The target was an acyl carrier protein from Hyphomicrobiales.

Target sequence: MSELQAAKAVLSRALFIPEAMIGDDADISAVKPMDSLAFESLVLEIERHLGVEFDVVRLIGVKSVRDLAAVLEKAG

Starting nanobody binder, numbered sequentially along the chain: EVQLVESGGGLVQTGDSLRLSCAASGSTDGIGIMAWFRQAPGKQRELVARVSLTGRISYADFAKVRFTISRDTAKQTVYLQMSSLRPEDTAVYYCAVFKAFTAYWGQGTQVTVSS

Computed backbone of the complex, before any changes:
């Protein structure tokens, strides 16, 4: 699974939207606004994907799906 | 904008306890995760503990036994109870809060543990 596919998968599960609706370079906030509960779910889905606890500071400043994919690449 | 005011740091002896507090004010709607980080001289900032809006808690391995994070959502305040302090816990401790992908940071409070 590529990091882009992984980013789409974690976003799909956290936001309850189909992966097909998530473009590679999409702005995550344009896909669905990120509230506190959605962000918590995103962190949990990232940790599920990685199999380890995840430092949330790595998400600071993430805007696009590609930004998230880069975070997953460095963490995996 | 969110302002964070930290308190509770200081100089203590090995084996002592300290309780850190951090109160958030300003635009506090949308704060989800509240957290404590620390940075020792010459080292990278590291997560100590975090607590989510729904009460889910995560600790770094070094903190799991000796530290307890809690929050008072009504007061928008996060606490870190540190017990059995050791010299290696010496660091600047930073409060952080997250509004989605944006983090707000306190100025840090020094904790120094002498042997």
């Amino acid at each position: 699974m590529s990091e882009l596919q992984a980013a789409k998968a974690v976003l799909s599960r956290a936001l309850f939207i189909p992966e097909a609706m998530i473009g590679d370079d999409a702005d995550i906030s344009a896909v669905k606004p990120m509230d506190s509960l959605a962000f918590e779910s995103l962190v949990l889905e990232i940790e599920r994907h990685l199999g380890v606890e995840f430092d949330v500071v790595r998400l600071i400043g993430v805007k696009s799906v590609r930004d998230l994919a880069a975070v997953l690449e460095k963490a995996g | 904008e969110v302002q964070l005011v930290e308190s509770g740091g200081g100089l203590v002896q090995t084996g002592d306890s300290l309780r850190l507090s951090c109160a958030a004010s300003g635009s506090t709607d949308g704060i989800g995760i509240m957290a404590w980080f620390r940075q020792a001289p010459g080292k990278q900032r590291e997560l100590v503990a975090r607590v989510s809006l729904t009460g889910r808690i995560s600790y770094a391995d070094f903190a799991k036994v000796r530290f307890t994070i809690s929050r008072d959502t009504a007061k928008q305040t996060v606490y870190l109870q540190m017990s059995s302090l050791r010299p290696e816990d010496t660091a600047v401790y930073y409060c952080a809060v997250f509004k989605a992908f944006t983090a707000y940071w306190g100025q840090g409070t020094q904790v120094t543990v002498s042997s």

All structures and binding effects described here were predicted by computation, and none was measured in a laboratory.

## Variant 1: G30L + S58P

Predicted affinity following G30L + S58P turned out about unchanged. In the binder's CDR1, position 30 hydrogen-bonded to target S36 through its backbone, which leucine could do as well as glycine. In CDR2, proline gave up the serine's hydrogen bond to target E53, while binder R56 gained a salt bridge to target E47. These changes may have been minor or may have offset each other. The starting design remained the parent sequence.

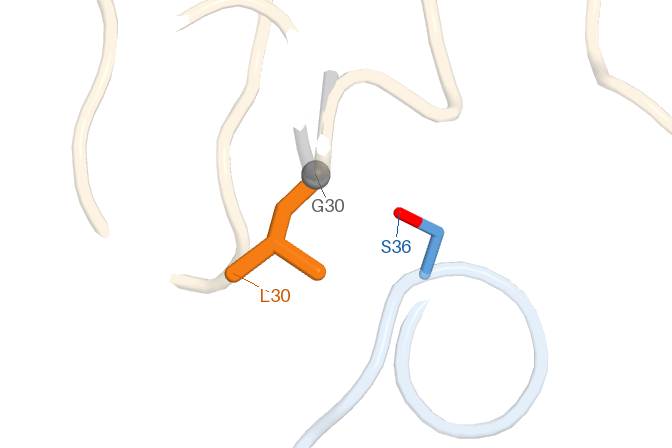
G30L beside target S36, with the old side chain in gray, the new one in orange and target residues in blue. Throughout, dashed lines are the polar contacts of just the one model drawn; only those that persist from model to model count as bonds in the text.

## Variant 2: D29S

The binder with D29S was predicted to be comparable to the parent sequence. Neither aspartate nor serine at this CDR1 position made lasting contact with the target, which probably explains the indifference. A new hydrogen bond from binder R50 to the backbone of target F54 brought no evident benefit, and the substitution was not kept.

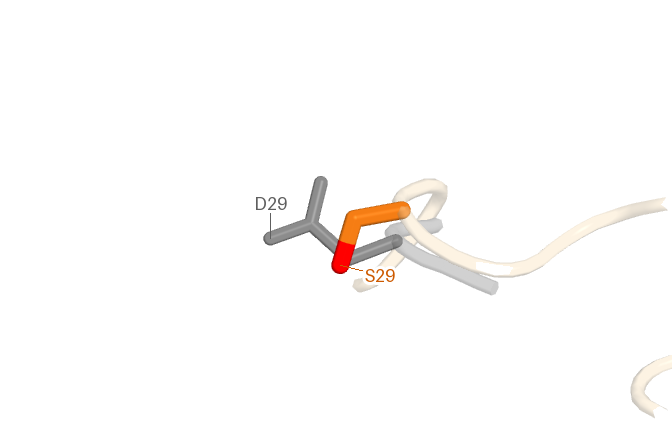
D29S, with no target residue near enough to be drawn.

## Variant 3: I33V

I33V was a large predicted impairment and was discarded. The CDR1 isoleucine had rested against F39 on a target helix, whereas valine, shorter by one carbon, made no consistent contact. Even a conservative substitution can leave a gap between hydrophobic surfaces, although this lost contact may not account for so steep a drop.

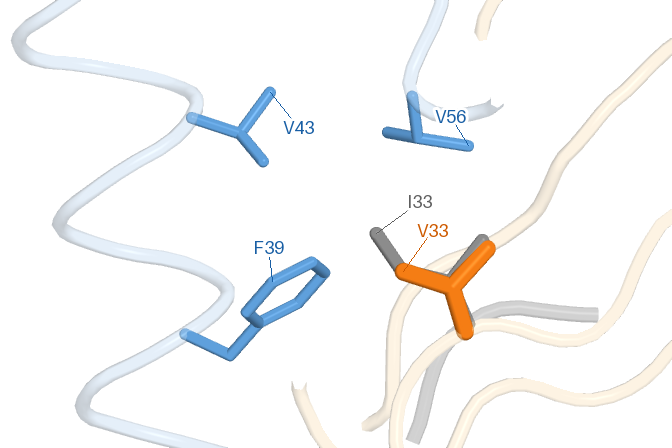
I33V with target F39, V43 and V56.

## Variant 4: F101E

When it came to F101E, predicted binding got worse. The CDR3 phenylalanine had sat among target I28, M34, F39, L42, L59 and V62, with its backbone hydrogen-bonded to that of target G61. Glutamate retained only the F39 contact, probably because a carboxylate is costly to bury in a hydrophobic pocket. New contacts by binder R50, R56 and A100 did not compensate, so F101 stayed.

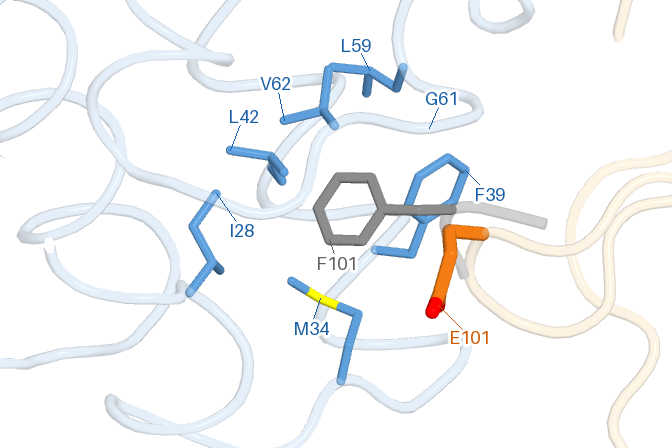
F101E with target I28, M34, F39, L42, L59, G61 and V62.

## Variant 5: F98E

The computed verdict on F98E was that it strongly destabilized binding. This CDR3 phenylalanine had covered a hydrophobic patch formed by target F39, V56, V57 and I60. With glutamate, the binder could not be placed reliably on the target, so the new contacts were unknown. Replacing a broad nonpolar ring with a charge probably removed an anchor, and the variant was dropped.

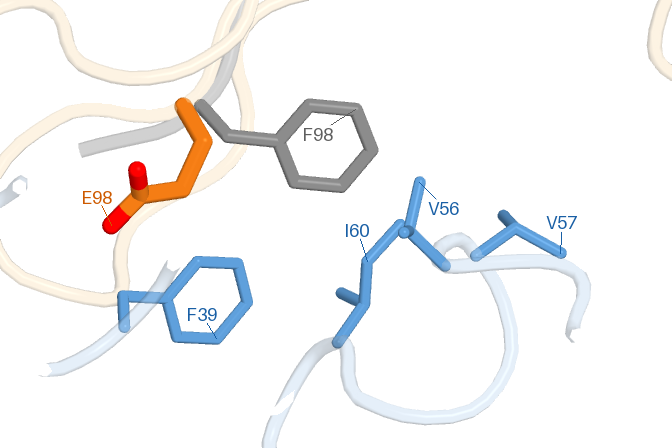
F98E laid onto the earlier design's pose, with target F39, V56, V57 and I60.

## Variant 6: R56L + S58R

Predicted affinity following R56L + S58R turned out higher. At CDR2 position 56, leucine gave up the arginine's salt bridge to target E40 but kept the contact with target L44, a natural partner for a nonpolar side chain. At position 58, arginine exchanged the serine's hydrogen bond to target E53 for a salt bridge to target E47, while still lying against E53.

Both changes made chemical sense, but this variant could not apportion the credit. The pair was carried forward into the new parent sequence.

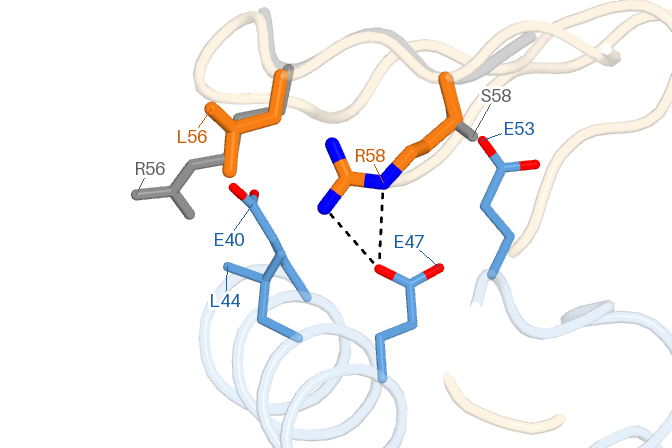
R56L + S58R with target E40, L44, E47 and E53.

## Variant 7: S52M

The binder with S52M was predicted to be stronger than the parent sequence. The CDR2 serine had hydrogen-bonded to target E40. Methionine lost that bond but stretched along the helix to contact E40, V43 and L44, and this added hydrophobic coverage probably drove the gain.

The surroundings also adjusted. Binder I33 met target E40 and the backbone of binder L53 hydrogen-bonded to it, while binder T54 lost its earlier contacts there. Binder R50 left target V56, and binder D61 came near the like-charged target E53. S52M joined the parent sequence.

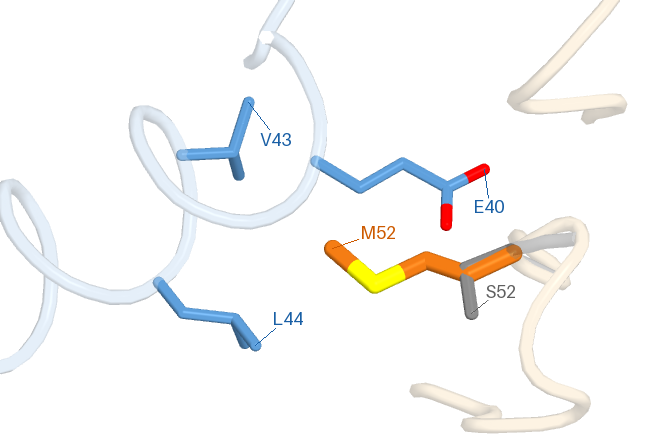
S52M with target E40, V43 and L44.

## Variant 8: F98R + F101Y

F98R + F101Y was a large predicted impairment and was not kept. Both CDR3 phenylalanines had occupied hydrophobic parts of the target, and without them no dependable binding arrangement emerged. Arginine may have clashed chemically with the patch around target V56 and V57, or the tyrosine hydroxyl may have suited the neighboring pocket poorly. The paired change could not distinguish these possibilities.

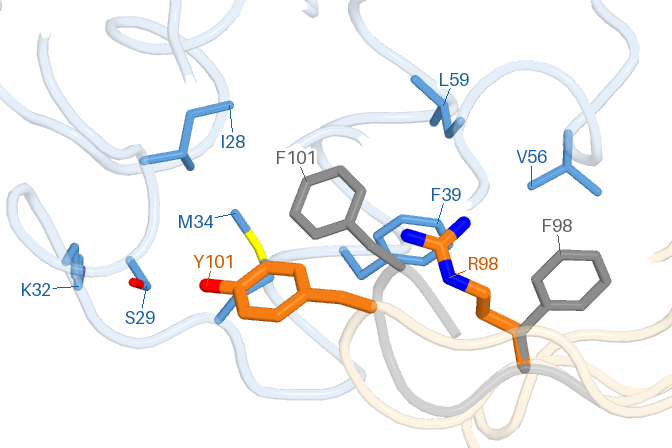
F98R + F101Y laid onto the earlier design's pose, with target I28, S29, K32, M34, F39, V56 and L59.

## Variant 9: G30L + L53F

With G30L + L53F, predicted binding got worse. Binder L30 made a backbone hydrogen bond to target S36, which glycine had only grazed in this parent sequence. In CDR2, F53 preserved the backbone bond to target E40 and reached target L37, and binder R50 bonded to the backbone of target F54.

However, binder F98 and A100 both lost touch with target F39. The added bulk may have shifted CDR3, though neither substitution could be blamed individually. Both were left behind.

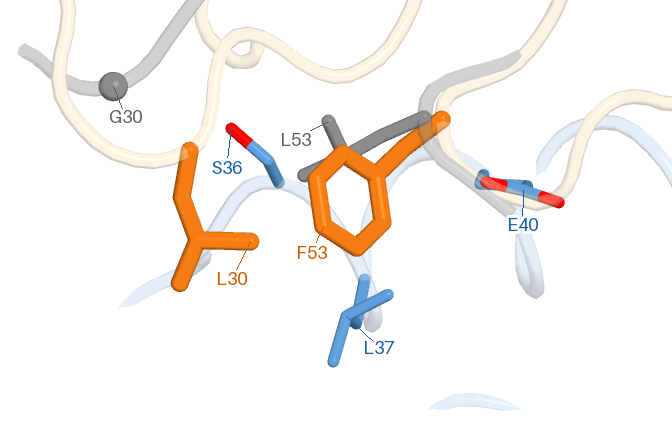
G30L + L53F with target S36, L37 and E40.

## Variant 10: A100P

A100P was computed to stabilize binding. The CDR3 alanine had contacted target M34 and F39, and proline kept both while adding D35 in the target's loop. Its ring offered more surface and may also have stiffened the backbone beside binder F101. The gain came even though binder I33 and F98 lost their contacts with target F39. A100P became part of the parent sequence.

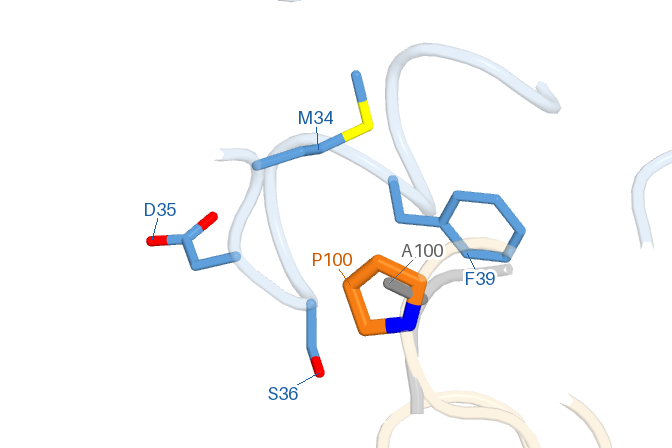
A100P with target M34, D35, S36 and F39.

## Variant 11: F98R

Predicted affinity following F98R turned out far lower. The phenylalanine had lain across target V56, V57 and I60, and with arginine the modelled complex became too uncertain to interpret. This substitution was thus damaging even without F101Y. Since both charges had now fared badly here, the patch appeared to need a nonpolar partner, and F98 was retained.

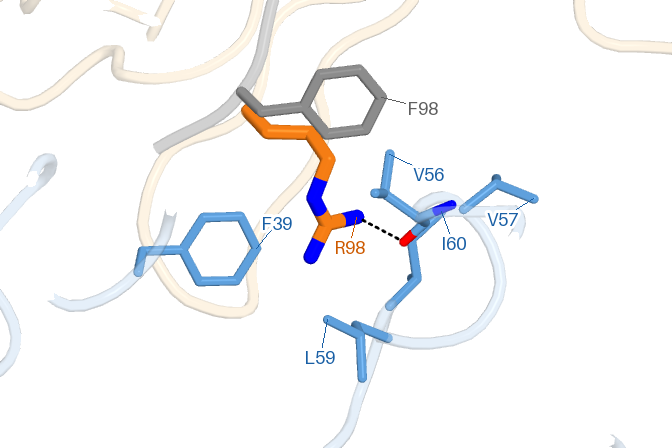
F98R with target F39, V56, V57, L59 and I60.

## Variant 12: M52S + R58K

The binder with M52S + R58K was predicted to be weaker than the parent sequence. Serine restored the hydrogen bonds from binder positions 52 and 54 to the side of the helix bearing target E40, but surrendered target V43 and L44. Binder I33 and L53 also lost their E40 contacts. Lysine kept the salt bridge to target E47 but no longer lay against E53.

The earlier gain from S52M alone made its reversal the likelier cause, although R58K was not tested separately. Neither was kept.

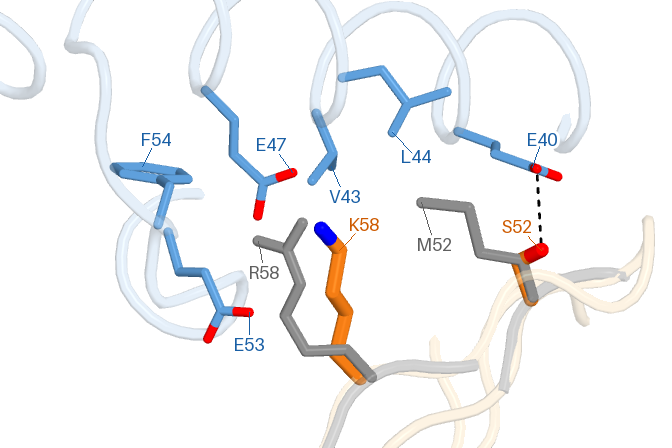
M52S + R58K with target E40, V43, L44, E47, E53 and F54.

## Variant 13: M52N

M52N was a large predicted impairment, so methionine stayed. Like serine, asparagine hydrogen-bonded to target E40 without reaching V43 or L44, and binder T54 also lost a backbone bond to E40. The results at position 52 suggested that covering the helix's nonpolar surface was worth more than a hydrogen bond to its glutamate, an interaction for which water competes.

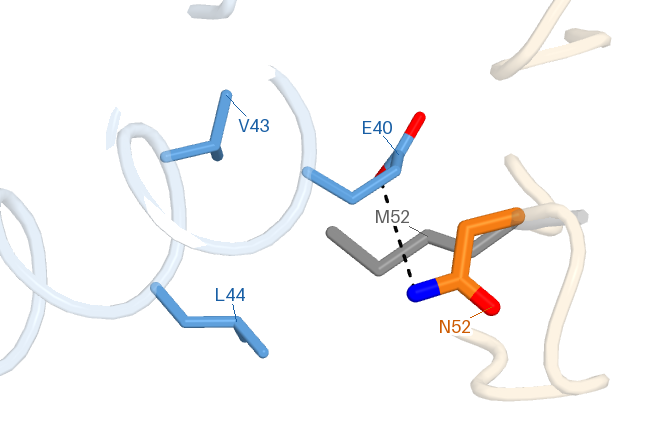
M52N with target E40, V43 and L44.

## Variant 14: R58S

When it came to R58S, predicted binding stayed about where it was. Serine lost the salt bridge to target E47 and only brushed target E53, so the arginine's contacts apparently contributed little. This hinted that R56L had supplied much of the benefit in variant 6, although the binder had changed since then. The parent sequence kept R58.

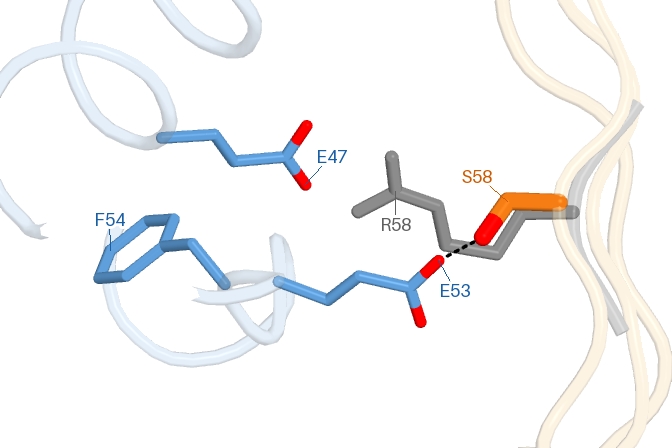
R58S with target E47, E53 and F54.

## Variant 15: F98I

The computed verdict on F98I was that it destabilized binding. Isoleucine kept target V56 and picked up F39, as did binder I33, but it lost target V57 and I60. The penalty was milder than with either charged residue, suggesting that hydrophobicity helped but that the phenylalanine's broad ring spanned the patch better. The substitution was not adopted.

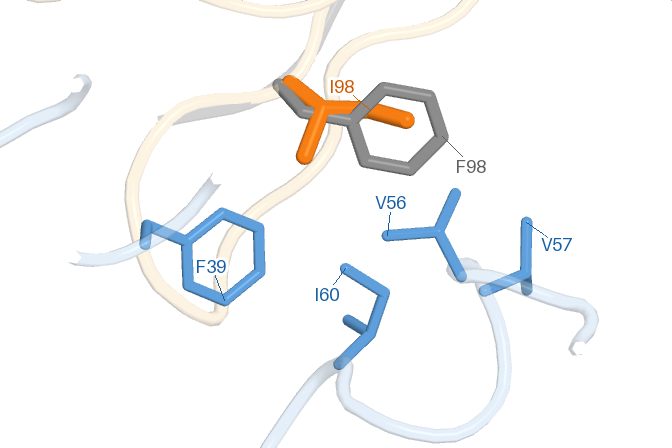
F98I with target F39, V56, V57 and I60.

## Variant 16: L56I

Predicted affinity following L56I turned out essentially unchanged. Leucine had rested against target L44, while isoleucine, which branches closer to the backbone, made only glancing contact. This CDR2 position seemed to tolerate either nonpolar shape, and leucine remained.

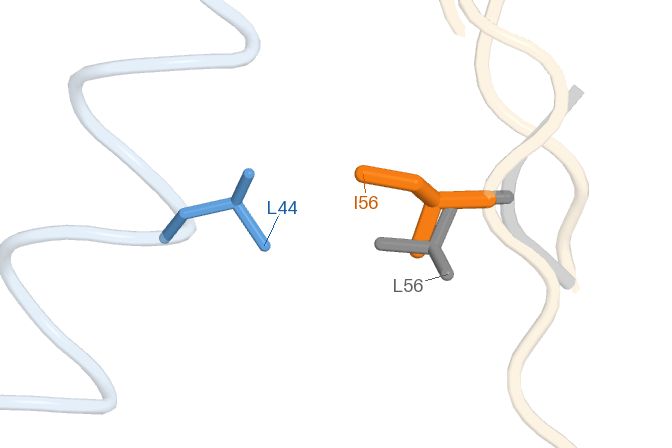
L56I with target L44.

## Variant 17: G32Y

The binder with G32Y was predicted to be far weaker than the parent sequence. The CDR1 glycine had only skimmed target S36 and E40, whereas tyrosine pressed against S36, F39, E40 and V43. Binder L53 gained a contact with S36 and binder T54 with E40, but binder I33 and L53 lost their E40 interactions, and binder F98 lost target I60.

The ring may have wedged the partners out of their fit, or the loop may have needed glycine's backbone freedom. The variant was discarded.

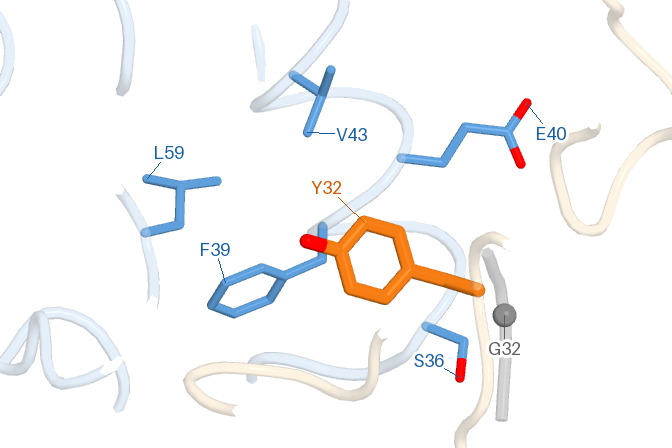
G32Y with target S36, F39, E40, V43 and L59.

## The resulting design

The best design carried S52M + R56L + S58R + A100P. It was predicted to bind far better than the starting nanobody, with a confidently modelled interface.

Final sequence: EVQLVESGGGLVQTGDSLRLSCAASGSTDGIGIMAWFRQAPGKQRELVARVMLTGLIRYADFAKVRFTISRDTAKQTVYLQMSSLRPEDTAVYYCAVFKPFTAYWGQGTQVTVSS

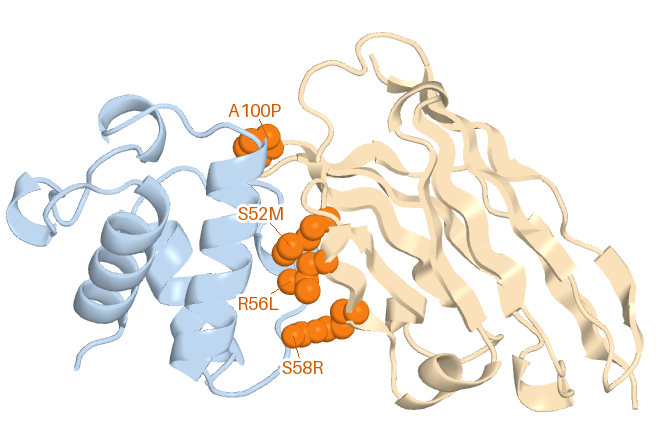
The whole final complex, with the target in pale blue, the binder in pale orange and side chains that differ from the start as orange spheres.

The predictions favored a binder that covered this target's hydrophobic surface with closely fitting side chains. In CDR3, that meant phenylalanine at 98 across target V56, V57 and I60, phenylalanine at 101 in the pocket around target M34, F39 and L59, and proline at 100 between them. Binder A103 and the framework residues F37 and W105 also met target I60 or V57, but were never varied.

In CDR2, the predictions favored a long nonpolar methionine at 52 against target V43 and L44, with leucine or isoleucine at 56. Binder R50 and R58 paired with target E47, though the salt bridge from 58 appeared dispensable. In CDR1, glycine at 32 and isoleucine at 33 were best left in place.

The changes to avoid, by these predictions, were charge at 98 or 101, short polar side chains at 52, a smaller residue at 33 or 98, and a bulky ring at 32. Extra contacts were no guarantee of better predicted binding, especially when they displaced existing ones.